# Design review: a minibinder for a bacterial DUF2237 domain-containing protein

Target, a bacterial DUF2237 domain-containing protein: MELCMQLNVIGEPLEPCCLDPVTGWMRNGFCDMYEDDVGMHHVCVQVSAEFLEFSKENGNDLTTANEHFPGLKPGDKWCLCTARWMQAFNQDMAPKIFIKSTSIEVLNYIPLPILQQMACDV

Starting binder: QKSVDEILDEFIAEAKEYLDKPEKDEEERKKYLKILKKYKKKLKERGLSEQEIFLKLAEYAMRHLGLQ

Predicted complex (target, then binder):
């Protein structure tokens, strides 16, 4: 795993999200920021069966594997698109997040207290 | 004048070659970033805020290109 010099939402060095399944825009295990990441895959979440079903019903099927995506099972961690996390949160279906593994760039769209409300690691 | 949806469809068409690739080359990344800036500007000219532009681009890319 390469070193990541980016910061998380509490201003500390960004921690890895998951290597199995390997996640991140660059598939490097980190929810780090890249200018070309149009989805802003910055929120490290732990998916539940309920969230996976909600996400599938709302046009984001995270359960079916394809050439570029491994498919997720309940309990898996993933760098979720920021807009999809917000969609889920607005419908009380947001998965828990790992604050230390969530990019500081998320603060441009989601207030820290909301992220802390859904945290499972701090 | 083109609708927001027509602008977004054009963005997908221009960006698809780059965004669908599993491996990304720096020259292609630079070309893509120019495309991204062009479409952000077009959407801003239609009155969308920066957050609305982000959400629309992300939704279209994920829906049409299967980005996960």
């Amino acid at each position: 795993m390469e070193l990541c010099m980016q910061l998380n939402v509490i201003g500390e060095p960004l921690e890895p999200c998951c290597l199995d399944p390997v996640t991140g825009w660059m598939r490097n295990g980190f929810c780090d920021m890249y200018e070309d990441d149009v989805g802003m895959h910055h929120v490290c979440v732990q998916v539940s069966a309920e969230f996976l079903e909600f996400s599938k019903e709302n046009g984001n099927d995270l359960t079916t594997a394809n050439e570029h995506f491994p498919g997720l099972k309940p309990g898996d961690k993933w760098c979720l698109c920021t807009a999809r996390w917000m969609q889920a949160f607005n419908q009380d279906m947001a998965p828990k997040i790992f604050i230390k593994s969530t990019s500081i760039e998320v603060l441009n769209y989601i207030p820290l207290p909301i992220l802390q409300q859904m945290a499972c690691d701090v | 004048q083109k609708s927001v949806d027509e602008i977004l469809d054009e963005f997908i068409a221009e960006a698809k070659e780059y965004l669908d690739k599993p491996e990304k080359d720096e020259e292609e990344r630079k070309k893509y970033l120019k495309i991204l800036k062009k479409y952000k500007k077009k959407l801003k000219e239609r009155g969308l805020s920066e957050q609305e532009i982000f959400l629309k681009l992300a939704e279209y890319a994920m829906r049409h290109l299967g980005l996960q």

All structures and binding outcomes here are computed predictions, not laboratory measurements.

## 1. E59D

The first candidate carries E59D. Predicted affinity is maintained relative to the reference, the best design so far, which remains the starting binder. Glu59, in the binder's third helix, forms a salt bridge with target Arg84 that the shorter aspartate loses. Binder Gln68 gains a backbone hydrogen bond to target Arg27, which may compensate.

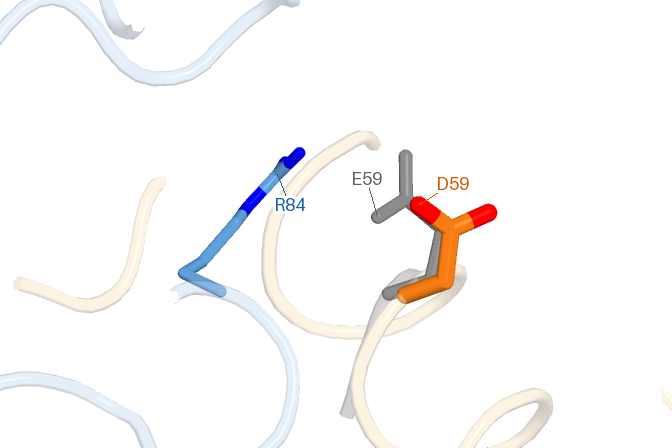
E59D beside target Arg84, with the old side chain gray, the new one orange and target residues blue. Only one of the repeated predictions is pictured each time, with dashes for its possible hydrogen bonds; the discussion ignores those that don't recur across predictions.

## 2. Q51L

Consider Q51L: predicted affinity is neither raised nor lowered, and the reference stands. Leucine rests against target Tyr109 as glutamine does, though binder Leu33 loses contact with target Asp36. This third-helix position apparently does not depend on a polar amide.

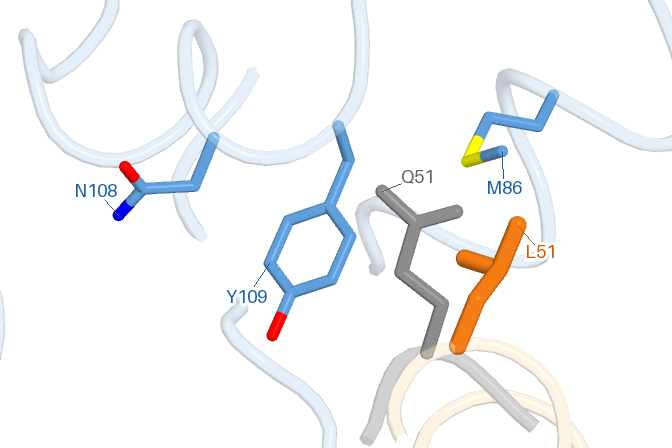
Q51L with target Met86, Asn108 and Tyr109.

## 3. L57Q

What L57Q does is reduce predicted binding, so it is dropped. Binder Leu57, in the third helix, only grazes target Val38, and with glutamine the complex has no reliably modelled arrangement. The leucine may matter more to the binder's own hydrophobic packing than to direct contact.

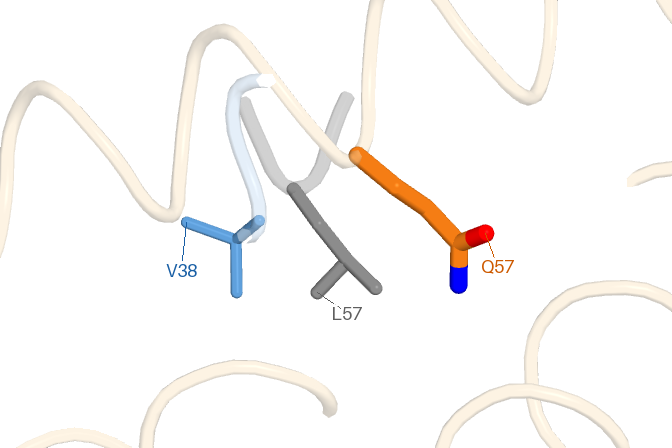
L57Q near target Val38.

## 4. A58I

The predicted effect of A58I on binding is a reduction, and the reference stands. The neighboring binder residue, Ala58, lies just within reach of target Val38, Gly39 and Cys81. With isoleucine the binder's placement becomes uncertain, perhaps because a branched side chain needs more room than this spot offers.

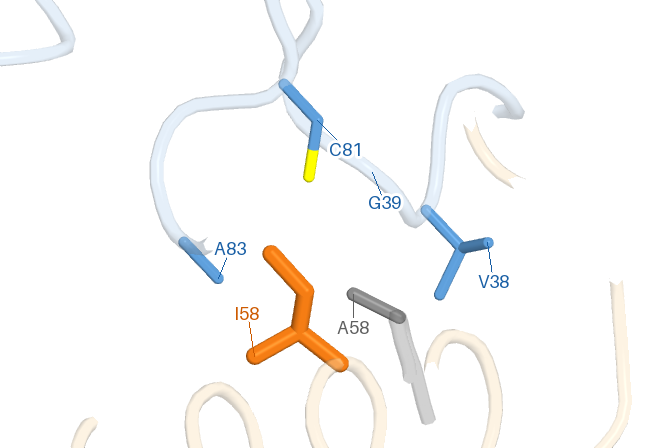
A58I with target Val38, Gly39, Cys81 and Ala83.

## 5. A58Y

The next candidate carries A58Y. Predicted affinity worsens, and alanine stays. An aromatic ring replaces the methyl group facing target Val38, Gly39 and Cys81, and again no dependable binding arrangement emerges. Crowding would account for both larger residues, though the uncertain structures cannot confirm it.

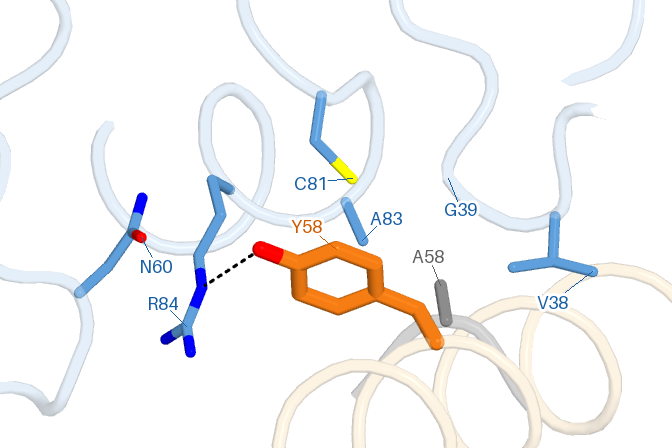
A58Y amid target Val38, Gly39, Cys81 and Arg84.

## 6. M62D

Consider M62D, which raises predicted affinity and becomes the reference. Met62, late in the binder's third helix, lies against target Cys81 and Arg84; aspartate instead forms a salt bridge with Arg84. A compact acid plausibly suits this positively charged neighbor.

The binder's tail also adjusts. Leu67 gains a backbone hydrogen bond to target His41, and Gln68 moves its hydrogen bond from the backbone of target Asp61 to Asn60. Farther away, binder Leu33 loses contact with target Asp36.

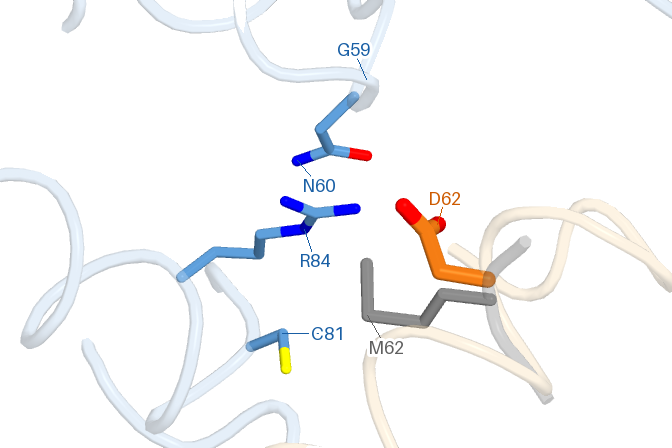
M62D with target Asn60, Cys81 and Arg84.

## 7. L19I

L19I reduces predicted binding and is not kept. In the reference, Leu19 of the binder's first helix sits against target Val38, while isoleucine holds no consistent contact. Binder Leu33 and Leu57 pick up contacts with target Asp36 and Val38, but these do not make up the difference. Shape seems to matter here, since both side chains are hydrophobic.

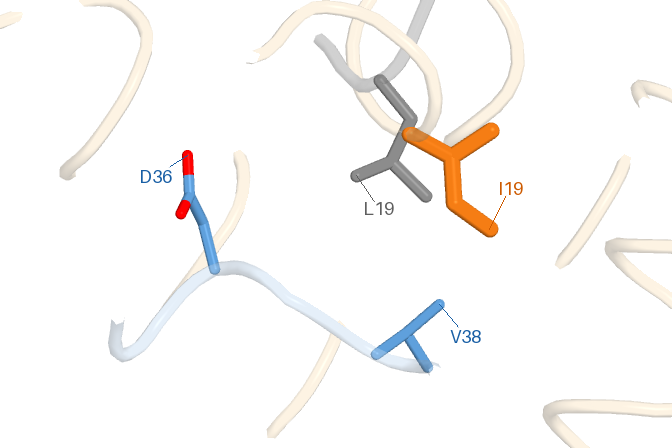
L19I near target Asp36 and Val38.

## 8. K24N

The effect of K24N is a fall in predicted binding, so lysine stays. Binder Lys24, in the loop after the first helix, only brushes target Asp36, and asparagine makes no lasting contact. Binder Tyr18 also loses its hydrogen bond and packing with Asp36, and Leu67 leaves target Trp25, although Gln68 gains contacts with target Asp61 and Leu62. The lysine's charge may help position this loop near the acid.

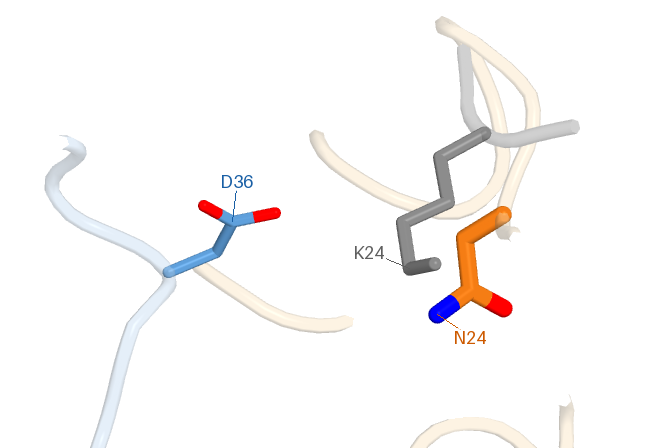
K24N near target Asp36.

## 9. Y18M

This candidate carries Y18M. Predicted affinity worsens sharply, and the reference stands. Tyr18, in the binder's first helix, both leans on target Asp36 and hydrogen-bonds to it; methionine, lacking the ring and hydroxyl, does neither. Binder Lys24 gains a salt bridge to Asp36, while Leu67 loses its backbone bond to target His41. The new charge pair appears a poor substitute for tyrosine.

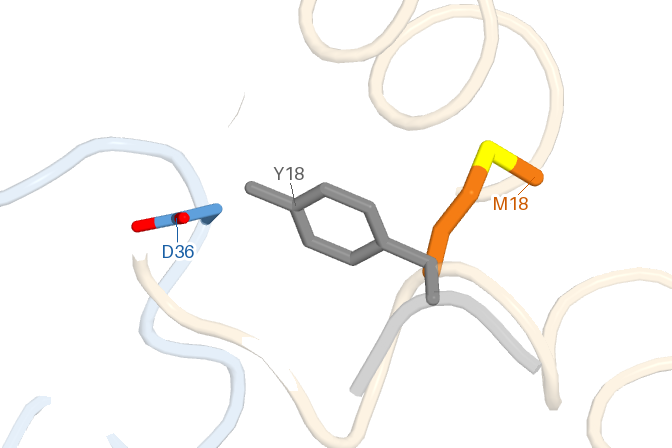
Y18M beside target Asp36.

## 10. L57W

Consider L57W: predicted affinity is greatly lowered, and leucine is retained. Its faint contact with target Val38 gives way to a complex that cannot be modelled with confidence. Since glutamine also fares worse, binder position 57 probably needs both moderate size and hydrophobic character.

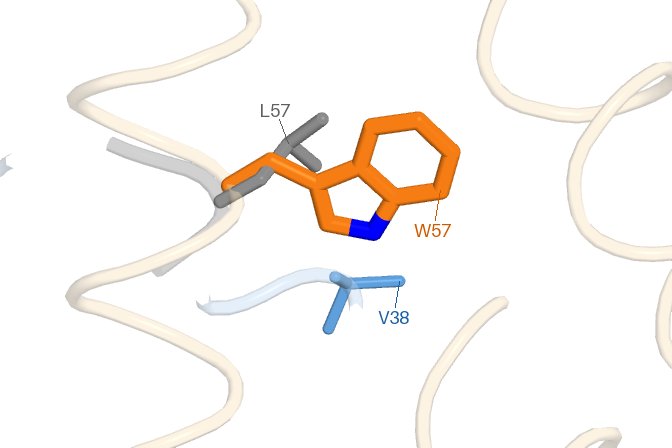
L57W near target Val38.

## 11. A58P

What A58P does is weaken predicted binding, so it is discarded. Proline touches target Gly39 just as binder Ala58 does in the current reference, but binder Leu67 loses its contact with target Trp25 and backbone bond to His41. Proline lacks the backbone hydrogen a helix needs and may disturb the path to the tail. Alanine's value likely combines small size with helix compatibility.

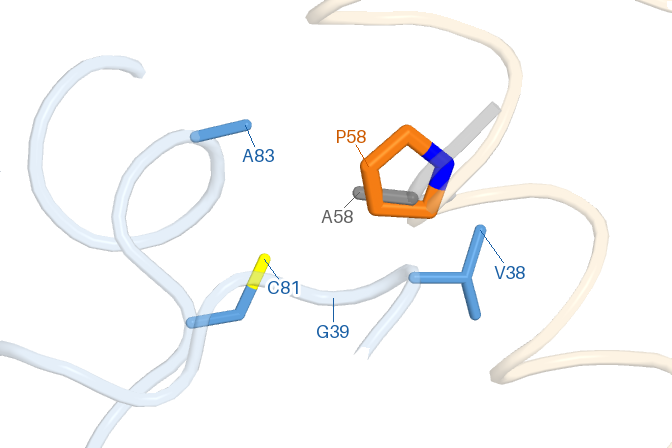
A58P with target Val38, Gly39, Cys81 and Ala83.

## 12. F54K

The predicted effect of F54K is a large improvement in binding, and this candidate, which retains M62D, becomes the reference. Phe54, in the binder's third helix, contacts target Met40 and Tyr109; lysine keeps only Met40, presumably through its hydrocarbon stem.

Elsewhere, binder Lys24 meets target Trp25, and binder Arg29 and Leu33 settle against target Asp36. Binder Asp62 loses its salt bridge to target Arg84, and Leu67 loses its links to target Trp25 and His41. The local contacts do not explain the gain. Replacing the rigid ring may let the binder seat differently, and a positive charge may suit this acidic target.

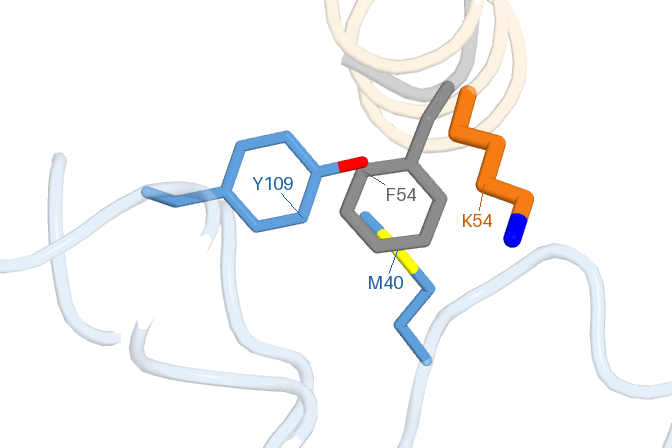
F54K with target Met40 and Tyr109, the old binder laid onto the new pose.

## 13. L33V

The next mutation is L33V. Predicted affinity worsens, and the reference stands. Leu33, in the binder's second helix, spans target Glu35 and Asp36, whereas valine reaches only Glu35. Binder Leu55 also loses contact with target Ala83. Salt bridges form from binder Lys37 to target Glu35 and from binder Asp62 to target Arg84, but leucine's reach seems worth more.

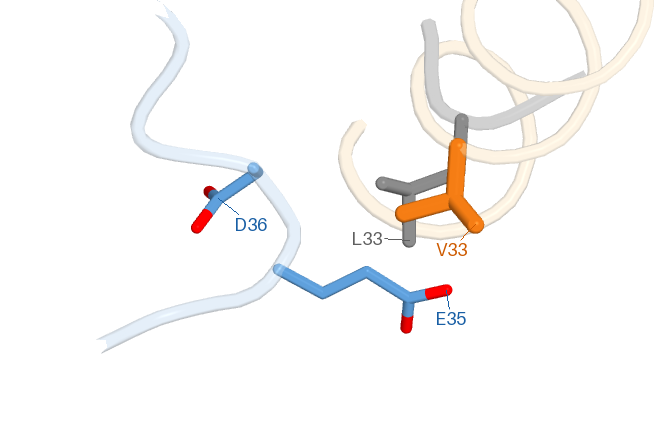
L33V beside target Glu35 and Asp36.

## 14. R63M

Consider R63M, which neither raises nor lowers predicted affinity and is not carried forward. Arginine and methionine at this third-helix position both merely skim target Arg84, and no other contacts change. The binder's charge here appears to matter little.

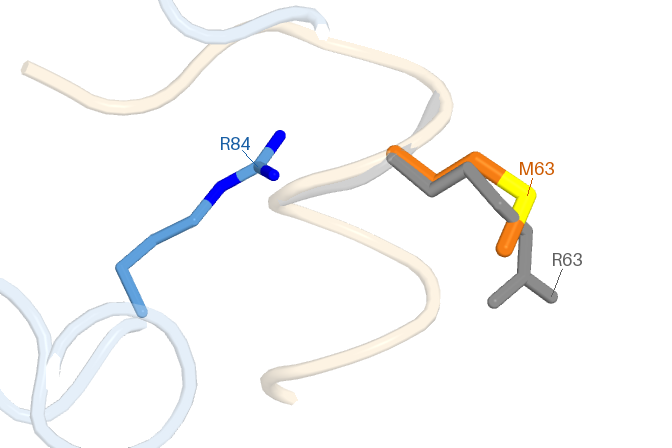
R63M near target Arg84.

## 15. P22A

P22A reduces predicted binding, so proline stays. Binder Pro22 rests on target His68, a contact alanine cannot sustain. Binder Phe11 and Leu19 also leave target Val38, and Tyr18 loses its hydrogen bond to target Asp36. Binder Ala61 gains contact with Val38, and Asp62 pairs with target Arg84. Proline's rigidity may hold the loop and the adjoining first helix in register.

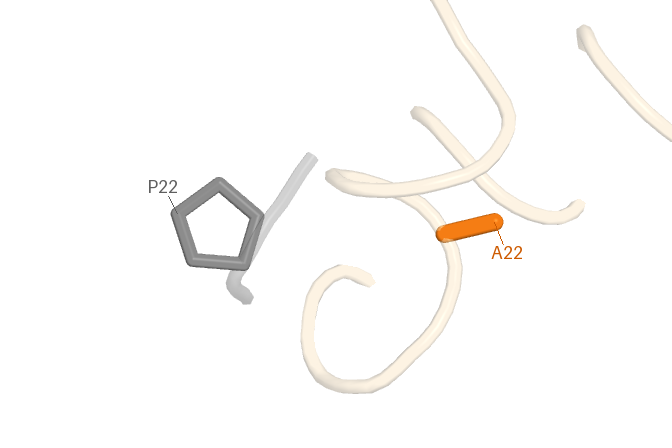
P22A, with the old binder laid onto the new pose and no target residue close enough to draw.

## 16. E59F

The effect of E59F on predicted binding is a reduction, and it is dropped. Binder Glu59 now only grazes target Ala83, while phenylalanine covers Ala83, Arg84 and Gln87. Binder Asp62 trades its backbone hydrogen bond to Arg84 for a salt bridge. Binder Gln68 shifts its backbone bond from target Trp78 to Arg27, and Leu67 regains its bond to target His41. The added contact brings no benefit, possibly because the ring displaces the end of the helix.

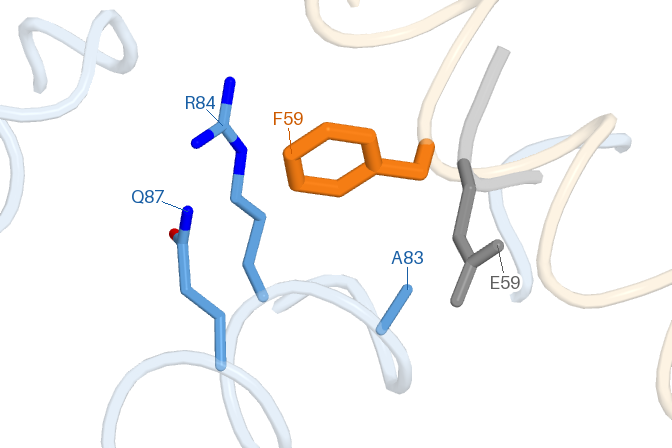
E59F with target Ala83, Arg84 and Gln87.

## 17. L67N

This candidate carries L67N. Predicted affinity worsens greatly, and the reference stands. Leu67, in the binder's tail, lies loosely among target Val38, Gly39, His41, Asn60 and Cys81. Asparagine instead hydrogen-bonds to the backbone of target Asp61 and touches Phe69.

Binder Gln68 picks up target Trp25 and Arg27, and Asp62 bridges to target Arg84 but leaves Cys81. Binder Lys24 and Arg29 lose target Trp25 and Asp36, respectively. A polar residue seems to redirect the tail, with costs across the interface.

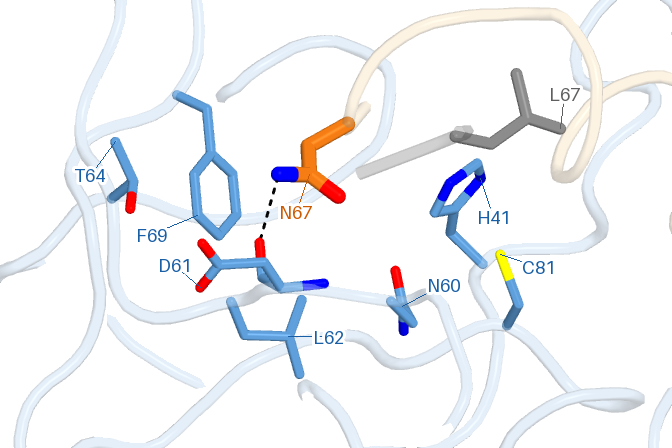
L67N with target His41, Asn60, Asp61, Phe69 and Cys81.

## 18. Q68Y

Consider Q68Y: predicted affinity is lowered, and glutamine is kept. The binder's terminal Gln68 hydrogen-bonds to the backbone of target Asp61, touches Phe69, and bonds through its own backbone to Trp78. Tyrosine keeps Phe69 and adds target Leu62, but replaces those bonds with a backbone bond to Arg27.

Binder Asp62 gains the salt bridge to target Arg84 while losing its backbone bond there and its contact with Cys81. Binder Gln51 leaves target Asn108. The slimmer amide probably anchors the tail better.

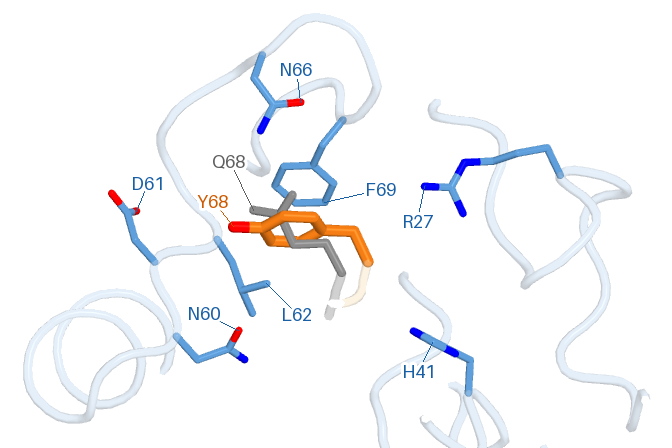
Q68Y with target Arg27, Asp61, Leu62 and Phe69.

## 19. D62E

What D62E does is reduce predicted binding, so aspartate stays. Both binder residues contact target Cys81 and Arg84, but glutamate makes a salt bridge to Arg84 in place of the backbone hydrogen bond. With charge unchanged, the shorter side chain apparently gives the better fit.

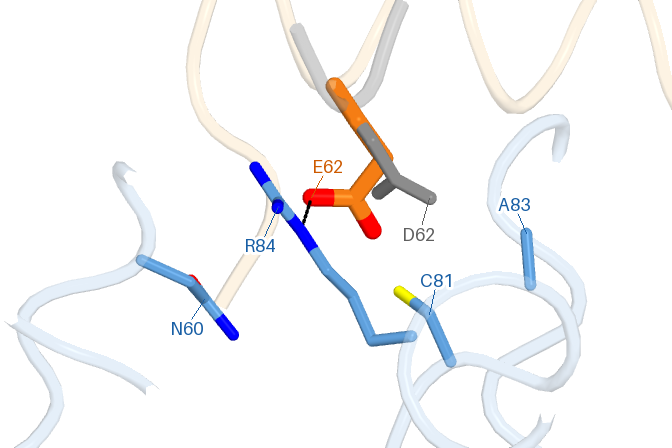
D62E with target Asn60, Cys81, Ala83 and Arg84.

## What the predictions favor

The best design carries F54K and M62D. It has a confidently modelled interface and is predicted to bind far better than the starting binder.

Final binder: QKSVDEILDEFIAEAKEYLDKPEKDEEERKKYLKILKKYKKKLKERGLSEQEIKLKLAEYADRHLGLQ

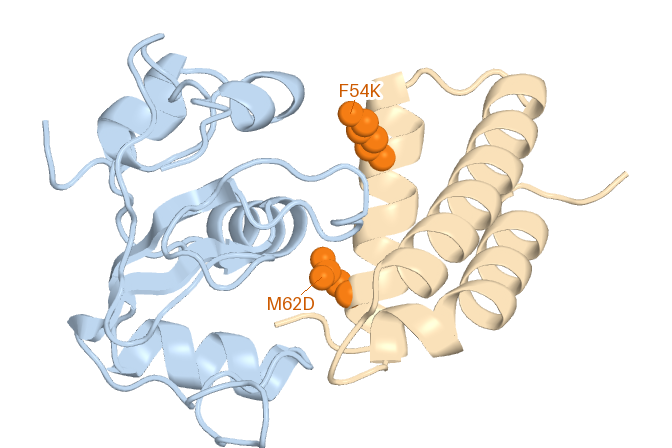
The final complex, with the target pale blue, the binder pale orange and side chains that differ from the start as orange spheres.

Around target Asp36, the predictions favor a hydrogen-bonding aromatic at binder position 18 and leucine's reach at 33, with binder Arg29 and Tyr32 alongside. Binder Phe11 and Leu19 supply hydrophobic cover for target Val38, while the loop's rigid Pro22 and long Lys24 meet target His68 and Trp25.

Along the binder's third helix, they favor lysine over phenylalanine at 54 beside target Met40, a small alanine at 58 against target Gly39, and a short acid at 62 by target Cys81 and Arg84. Binder Gln51 and Leu55 contact target Tyr109. The tail does best with hydrophobic Leu67 and hydrogen-bonding Gln68. Leucine at 51, aspartate at 59 and methionine at 63 are tolerated in the backgrounds tried.

The predictions argue against bulk or proline at binder position 58, aromatics at 59 or 68, and replacing the leucines at 57 and 67, however light their contacts look. They also discourage pursuing a salt bridge to target Arg84 for its own sake: it accompanies one improvement, but the best design lacks it, and several candidates predicted to bind more weakly restore it.